Antibody Fv mutations against a coral phospholipase A2

The landmark of this site is a phenylalanine set among the glycines and cysteines of a loop, near a helical surface bearing leucines and a second phenylalanine. The target is phospholipase A2 from Desmophyllum pertusum, possibly one domain of it, and the binder is an antibody Fv.

Target sequence: MFLTRSTKRGLTEFGIMVLCTTKRNPFDYNLYGCYCGFGGKGEPVDEIDRCCEIHDGCYHQVHASESPVCPSSSSVYLKPYFIEGCNGCASKNDACQLAICECDSAAAKCFAKHEYNENFRNYPQSKCE

Starting Fv: VH: QVQLVQSGAEVKKPGSSVKVSCKASGGTLSNDEISWVRQAPGQGLEWMGSIIPIFDILNYAQKFQGRVTITADESTSTAYMELSSLRSEDTAVYYCARGVFFILFHWGQGTLVTVSS VL: DIQMTQSPSSVSASVGDRVTITCRASQGIRKAVNWYQQKPGKAPKLLIYAADDLYSGVPSRFSGSGSGTDFTLTISSLQPEDFATYYCQQSGNGATFGQGTKVEIK

Here is the predicted structure of the unmutated complex.
């Protein structure tokens, strides 16, 4: 692991949180339901999908508000941060890192509270209206 | 500075196998997502599969399922792609690429594999 | 696997022209599309990820748009160094590339 590589560790760190917290392959959440993965619309199909809807909103808040904590959307997806434990956020994160880490931590904890439903893996996006 | 350095060009006979290496200079691959992408002469890019060593996660493109094996050796910071039952249409440049959720932001120099009788 | 259909296959353009390249996914993939530039004999370089996010160090004349199945890469004012082949790539389920668009000097 190259500790100086910003973009890889951010997405990898979320993956680490999800794996550590849920014991499930993090890629199982890509294109799950209507919200898990990049983007989303419509009504969440279950509680896992609602976790993803909330996570999407969390990311939007950190860069799109009038006083954004993160100056660009690229900072949200690719900025590395420091994990503490399975799903905590280390105190040495800067404000943007902390905001992103907290979004990811909440999502990982949310996933762990709910049952994964294989019927919503690779869900037909036309049903998300 | 981190770079992905691939093994040298290879010439292979039909029916044989090739194993291409991809080494991360000055670091480790344990947290990396490493993809393999090939490009036949004059053709487009074709994703073959990926590995995330720390998660022991493998993904293979359906076209290559059964013929490709992707591995990693964390002690040497090296990923490998082995393609078996080679055919002339497997002649291509083979790239490794570091990514995050299939966003491939850092690429190796490529390895030419030529399959000919 | 998700198929990506890219058009046009080639564009003949002059420096300063606005160039638009489109990509269509065989099924909805939200914003899980990335764009790459490749010059002859070189590895591809990432330009845009997540449909519309500019990768670090990429000039602002490059932009992306789209969601669902239809995606666009735009070069607002073509520069001499932009003559290259461009690929879209889905990242929703694995990684499937479009067939490429060659942008060449008129």
């Amino acid at each position: 692991m190259f500790l100086t590589r910003s973009t890889k560790r951010g997405l990898t760190e979320f993956g680490i949180m999800v794996l550590c917290t849920t014991k499930r392959n993090p890629f199982d959440y890509n294109l799950y339901g209507c919200y898990c993965g990049f983007g989303g619309k419509g009504e969440p199909v279950d509680e896992i999908d609602r976790c993803c809807e909330i996570h999407d909103g969390c990311y939007h808040q950190v860069h799109a508000s009038e006083s954004p904590v993160c100056p660009s959307s690229s900072s949200v997806y690719l900025k590395p941060y420091f994990i503490e434990g399975c799903n905590g956020c280390a105190s040495k994160n800067d404000a943007c890192q902390l905001a992103i880490c907290e979004c990811d931590s909440a999502a990982a904890k949310c996933f762990a509270k709910h049952e994964y439903n294989e019927n919503f893996r690779n869900y037909p996006q036309s049903k998300c209206e | 500075q981190v770079q992905l350095v691939q093994s040298g060009a290879e010439v292979k006979k039909p029916g044989s196998s090739v194993k291409v290496s991809c080494k991360a200079s000055g670091g480790t691959l344990s947290n990396d997502e490493i993809s393999w992408v090939r490009q036949a002469p004059g053709q487009g890019l074709e994703w073959m599969g990926s590995i995330i060593p720390i998660f022991d996660i493998l993904n293979y493109a359906q076209k290559f399922q059964g013929r490709v094996t992707i591995t990693a050796d964390e002690s040497t910071s090296t990923a490998y792609m082995e393609l078996s039952s080679l055919r002339s249409e497997d002649t291509a440049v083979y790239y490794c690429a570091r990514g995050v959720f299939f966003i491939l932001f850092h690429w190796g120099q490529g390895t030419l594999v030529t399959v000919s009788s | 696997d998700i198929q990506m259909t890219q058009s046009p296959s080639s564009v003949s353009a002059s420096v300063g022209d606005r160039v638009t390249i489109t990509c269509r996914a065989s099924q909805g993939i939200r914003k899980a599309v990335n764009w790459y530039q490749q010059k002859p004999g070189k590895a591809p370089k990432l330009l845009i990820y997540a449909a519309d996010d500019l990768y670090s160090g990429v000039p602002s004349r490059f932009s992306g748009s789209g969601s669902g199945t239809d995606f666009t890469l735009t070069i607002s004012s073509l520069q001499p160094e932009d003559f290259a082949t461009y690929y879209c790539q889905q990242s929703g389920n694995g990684a499937t590339f479009g067939q490429g668009t060659k942008v060449e000097i008129k």

All structures and binding effects here are computed, and none has been measured. Binder residues carry H: or L: for the heavy or light chain, numbered sequentially along each, while target residues, such as that loop's Phe38, have no prefix. Each round is compared with the parent sequence, meaning the best design up to then.

1. L:p.Gly92Tyr, in CDR-L3, ranks worse. The glycine's backbone hydrogen-bonds to the target's Asn30, whereas the tyrosine variant cannot be placed reliably on the target. A ring may not fit so close to the target, or the loop may need a backbone shape that glycine adopts most easily.

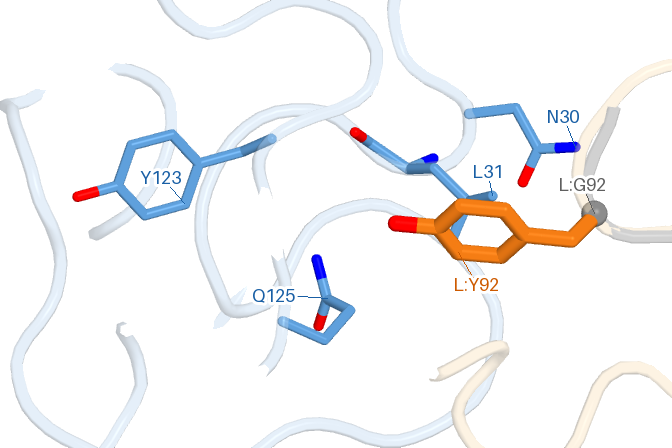
L:p.Gly92Tyr laid onto the parent's pose near Asn30, Leu31, Tyr123 and Gln125, with the old side chain gray, the new one orange and target residues blue. Only one of the repeated predictions is pictured each time, with dashes for its possible hydrogen bonds; the text counts only contacts that most of the models share.

2. H:p.Gly26Pro leaves the ranking about level. Neither residue makes steady contact with the target from this CDR-H1 position. Elsewhere H:Glu33 comes to rest against Gly10, but stiffening the loop brings no evident benefit, and the parent sequence stays.

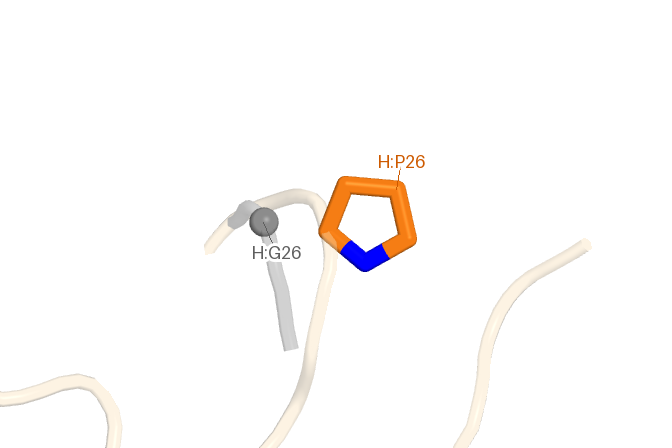
H:p.Gly26Pro with the old binder laid onto the new pose, and no target residue close enough to draw.

3. With H:p.Gly26Asn + L:p.Gly92Ser, the modelled interface deteriorates. No dependable pose emerges, so the new contacts are unknown. H:Gly26 has no steady contact and tolerates proline, which makes L:Gly92, the partner of Asn30, the likelier source of trouble, although the pair does not isolate it.

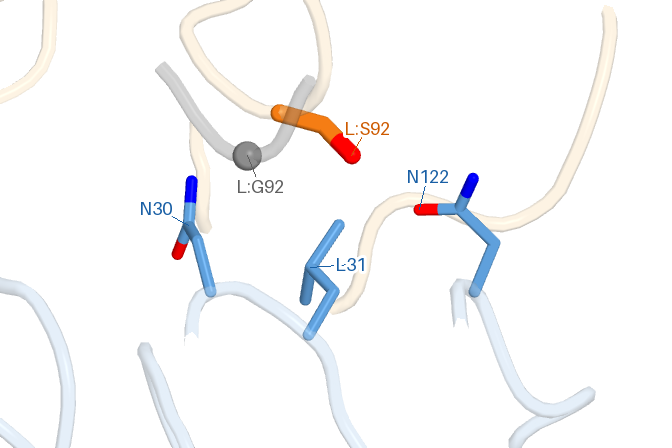
L:p.Gly92Ser beside the target's Asn30, Leu31 and Asn122.

4. L:p.Arg30Tyr + L:p.Tyr49Arg is inferior by the score. In the parent, L:Arg30 of CDR-L1 lies among Leu31, Cys34, Tyr35, Phe38, Gly39 and Gln125, hydrogen-bonding to Gln125 and the backbone of Gly33, Cys34 and Cys36. The framework's L:Tyr49 meets Tyr77 and Leu78 and bonds to the Ser74 backbone. With both replaced, the pose becomes uncertain, and either loss could be responsible.

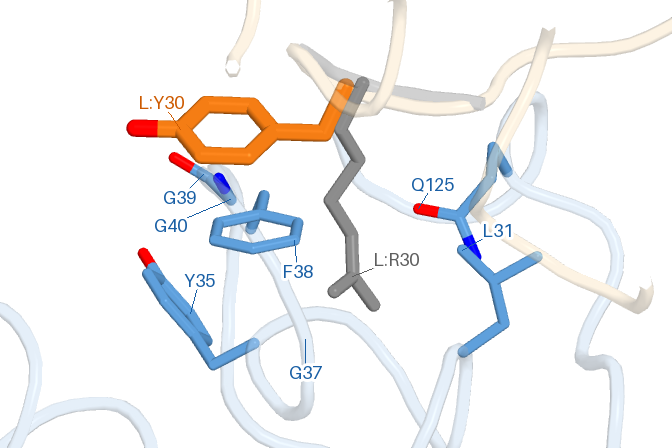
L:p.Arg30Tyr laid onto the parent's pose, among Leu31, Tyr35, Phe38, Gly39 and Gln125.

5. H:p.Leu29Tyr + H:p.Phe101Gly ranks about the same and is not carried forward. H:29, in CDR-H1, has no steady contact either way. H:Phe101 of CDR-H3 leans on Leu11 and Phe27, while glycine only grazes Thr4, Gly10 and Phe27. The pose shifts: H:Val100 reaches Gly10, L:Gln27 bonds to the Asn122 backbone, and L:Arg30 trades packing against Cys34 for a bond to the Gly39 backbone. These gains may offset the missing ring.

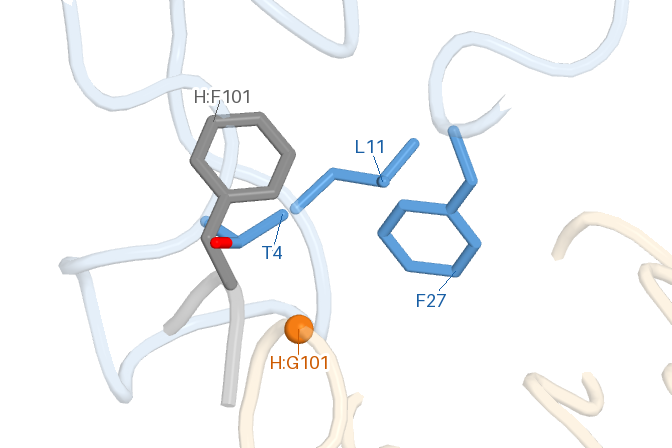
H:p.Phe101Gly with the target's Thr4, Leu11 and Phe27.

6. L:p.Gly92Leu makes the modelled interface deteriorate. In place of glycine's backbone bond to Asn30, there is no trustworthy pose to inspect. Since an aliphatic side chain fares poorly as well as an aromatic one, the problem is probably limited room or backbone geometry.

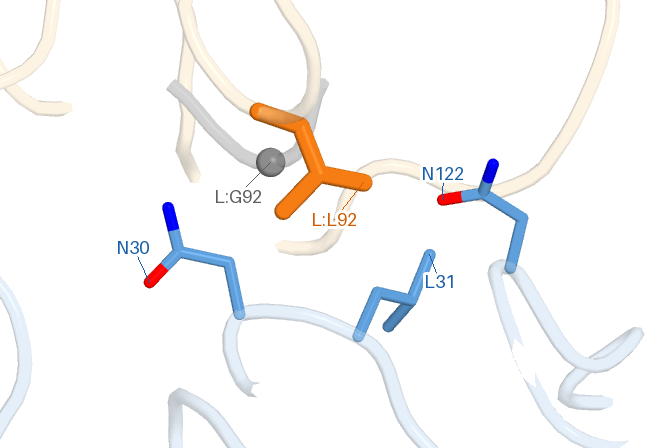
L:p.Gly92Leu near the target's Asn30, Leu31 and Asn122.

7. L:p.Arg30Ser ranks below the parent sequence. The variant has no well-defined placement, and this time the cost belongs to L:30 alone. Serine is presumably too short to reach the backbone of Gly33, Cys34 and Cys36, and it lacks the positive charge that suits a cluster of carbonyl oxygens.

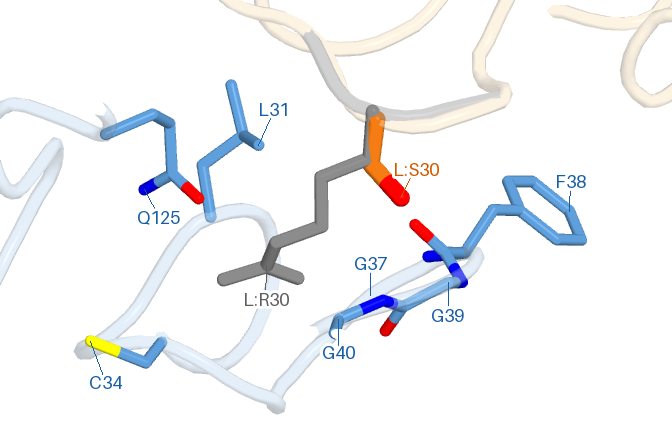
L:p.Arg30Ser laid onto the parent's pose, facing Leu31, Cys34, Phe38, Gly39 and Gln125.

8. H:p.Ile103Tyr, in CDR-H3, comes out inferior by the score. The isoleucine only brushes Leu11 and Phe38, yet tyrosine leaves the binding pose unresolved. Such light contact does not mean there is spare room, and the position may depend on isoleucine's particular shape.

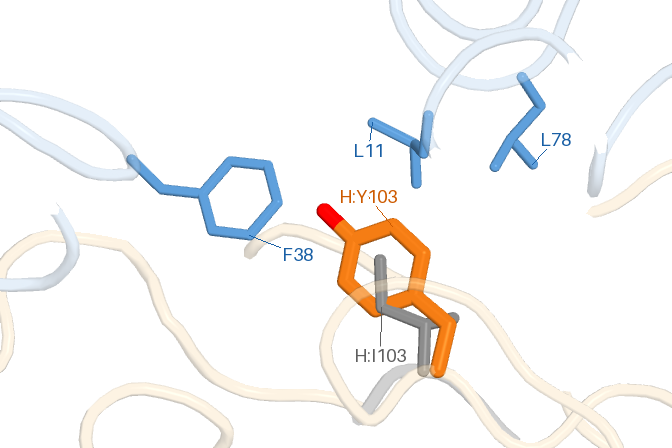
H:p.Ile103Tyr laid onto the parent's pose near Leu11, Phe38 and Leu78.

9. L:p.Asn93Val ranks better and becomes the parent sequence. This CDR-L3 asparagine skims Asn30, Leu31 and Asn122, and valine skims just the last two, in a shifted pose. The contacts do not explain the gain, though a branched side chain might steady the loop.

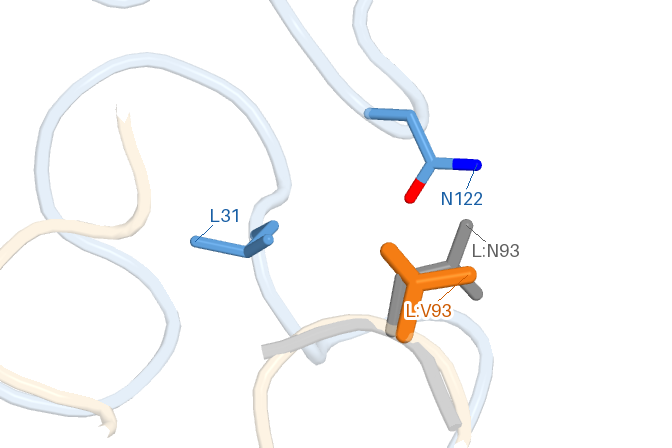
L:p.Asn93Val beside the target's Leu31 and Asn122.

10. With H:p.Phe55Met, the modelled interface improves, and the mutation is kept. In the current parent, this CDR-H2 phenylalanine covers Met1, Gly15, Ile16, Leu19 and Pro26. Methionine retains all but Met1. The advantage therefore seems to lie in fit, with a flexible hydrophobic chain following the helical surface more comfortably than a rigid ring.

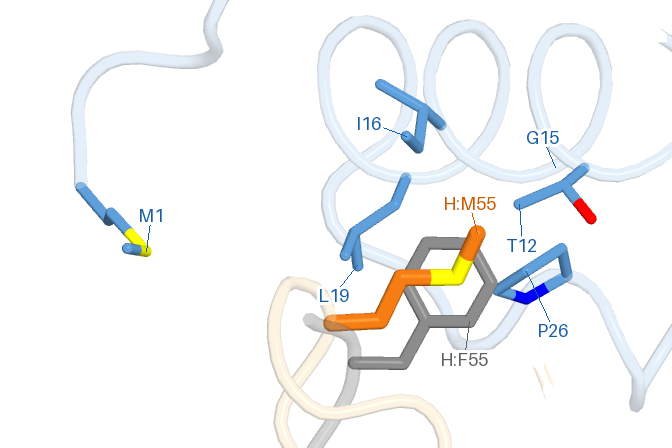
H:p.Phe55Met with Met1, Thr12, Gly15, Ile16, Leu19 and Pro26 of the target.

11. H:p.Asn31Asp + L:p.Ser91Asn is superior by the score, so both carry forward. In CDR-H1, H:31 goes from glancing contact with Thr7, Lys8 and Thr12 to glancing contact with Arg5 and Thr12. In CDR-L3, L:91 keeps its backbone bond to Asn30. The pose moves, and H:Val100 loses Leu78. An acid plausibly suits this basic stretch of the target, but it forms no salt bridge, and neither mutation can take sole credit.

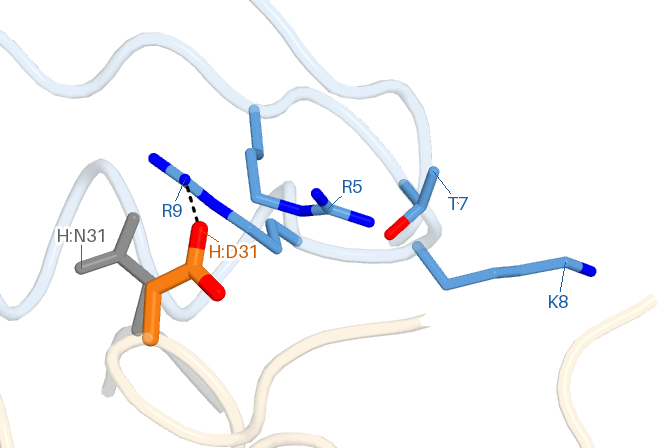
H:p.Asn31Asp near the target's Arg5, Thr7, Lys8 and Arg9.

12. H:p.Phe101Trp + L:p.Arg30Lys ranks better and gives the next parent sequence. H:Phe101 by now rests only on Phe27, whereas tryptophan spans Leu11, Pro26, Phe27 and Asn30 and hydrogen-bonds to the Leu11 backbone, as its ring NH allows. Lysine keeps arginine's packing, adds Gly40 and preserves the backbone bonds to Gly33 and Cys36, but drops the bonds to Tyr32, Cys34 and Gln125. L:Ala50 also gains Tyr77. The larger ring is a tempting explanation, although the mutations are not tested apart.

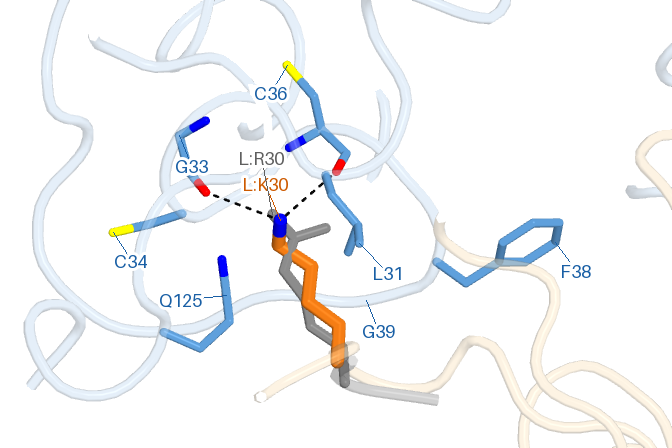
L:p.Arg30Lys among Leu31, Gly33, Cys34, Cys36, Phe38, Gly39 and Gln125.

13. L:p.Tyr49Leu + L:p.Asn91His makes no real difference to the ranking, and the parent sequence stands. Leucine still lies against Tyr77 and Leu78 but cannot make tyrosine's current hydrogen bond to Ser75. Histidine keeps the backbone bond to Asn30 and adds contact with Phe38. Meanwhile L:Asp53 bonds to Ser75 and H:Arg98 settles against Arg9, so gains and losses may cancel.

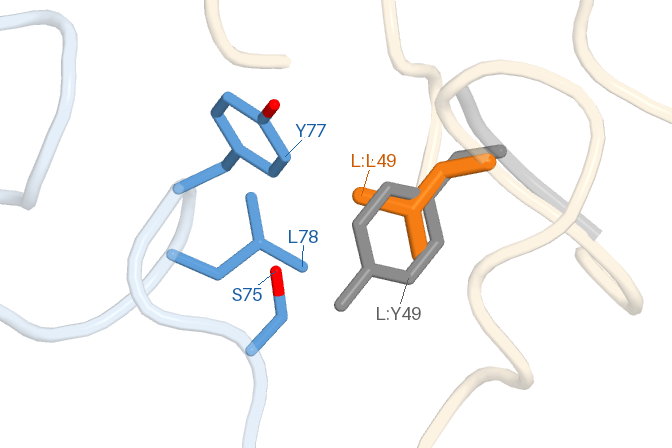
L:p.Tyr49Leu with the target's Ser75, Tyr77 and Leu78.

14. H:p.Ile103Leu ranks worse. Isoleucine now sits against Phe38, while leucine gives up that contact and only grazes Leu78. The two are isomers, so the difference points to shape. Taken with the tyrosine result, this suggests that branching close to the backbone helps position the side chain against Phe38.

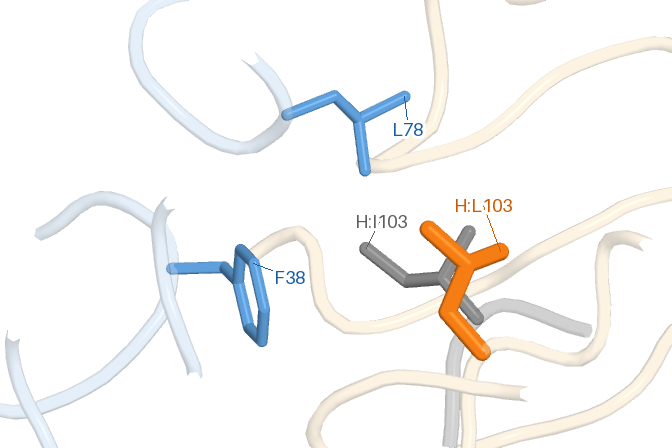
H:p.Ile103Leu with the target's Phe38 and Leu78.

15. H:p.Leu29Ile + H:p.Phe105Asp + L:p.Asp53His improves the modelled interface, and all three are kept. H:29 remains without steady contact. In CDR-H3, H:105 goes from no steady contact to a salt bridge with Arg9, and in CDR-L2, histidine lies against Tyr77, which aspartate only skimmed. Both new contacts make chemical sense, as a charge pair and a meeting of rings, but their shares of the gain are unknown.

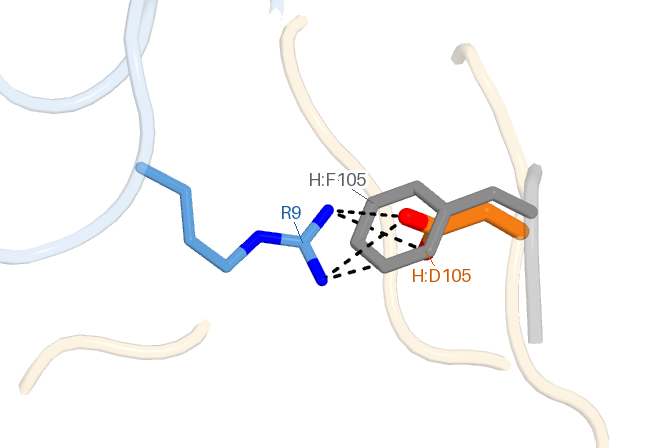
H:p.Phe105Asp with the target's Arg9.

16. H:p.Met55Asp + L:p.Tyr55Phe + L:p.Gly92Gln ranks far worse. No reliable pose remains. Aspartate puts a charge where methionine meets Gly15, Ile16, Leu19 and Pro26, and glutamine replaces the glycine bonded to Asn30. Both look costly. Removing the hydroxyl from L:Tyr55, which contacts Leu78 from CDR-L2, seems milder, but the effects cannot be separated.

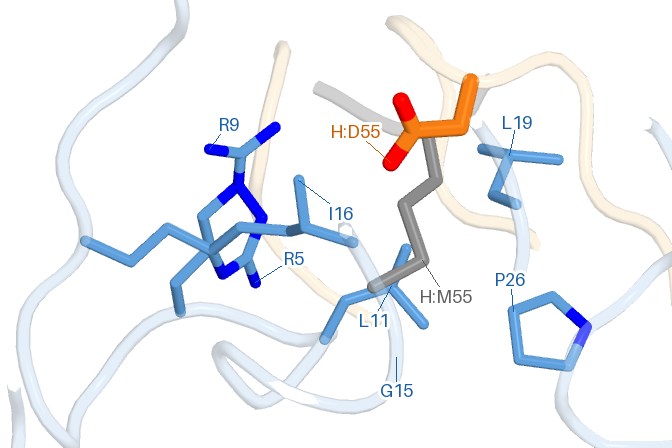
H:p.Met55Asp with Arg5, Arg9, Leu11, Gly15, Ile16, Leu19 and Pro26 of the target.

The best design overall comes from round 15. It ranks far better than the start, and its interface is predicted with confidence. It carries H:p.Leu29Ile + H:p.Asn31Asp + H:p.Phe55Met + H:p.Phe101Trp + H:p.Phe105Asp + L:p.Arg30Lys + L:p.Asp53His + L:p.Ser91Asn + L:p.Asn93Val.

Final Fv: VH: QVQLVQSGAEVKKPGSSVKVSCKASGGTISDDEISWVRQAPGQGLEWMGSIIPIMDILNYAQKFQGRVTITADESTSTAYMELSSLRSEDTAVYYCARGVWFILDHWGQGTLVTVSS VL: DIQMTQSPSSVSASVGDRVTITCRASQGIKKAVNWYQQKPGKAPKLLIYAADHLYSGVPSRFSGSGSGTDFTLTISSLQPEDFATYYCQQNGVGATFGQGTKVEIK

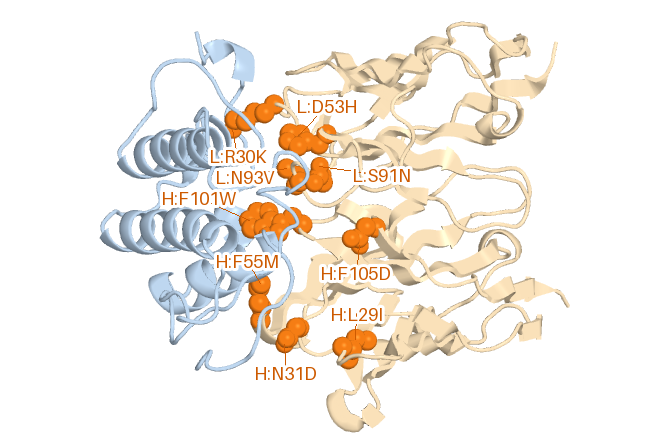
The whole final complex, with the target pale blue, the binder pale orange and side chains that differ from the start as orange spheres.

So what does this target want? At the loop around Phe38, the predictions favor a long, positive side chain at L:30, lysine or arginine, that reaches the backbone of Gly33 and Cys36. They also favor isoleucine at H:103 against Phe38, glycine at L:92 for the backbone bond to Asn30, and valine next door at L:93.

On the helical surface, they favor hydrophobic residues: methionine at H:55 over Ile16 and Leu19, and H:Ile52, H:Ile57 and H:Phe102 around Phe27. Tryptophan at H:101 bridges Leu11 and Phe27, though its support comes from a double mutation. Around the edges, the best-ranked design pairs H:Asp32 with Lys8 and H:Asp105 with Arg9, and sets the rings of L:Tyr49, L:His53 and L:Tyr55 along Tyr77 and Leu78.

The predictions argue against any of the tested side chains at L:92, a short residue at L:30, tyrosine or leucine at H:103 and, less certainly, a charge at H:55.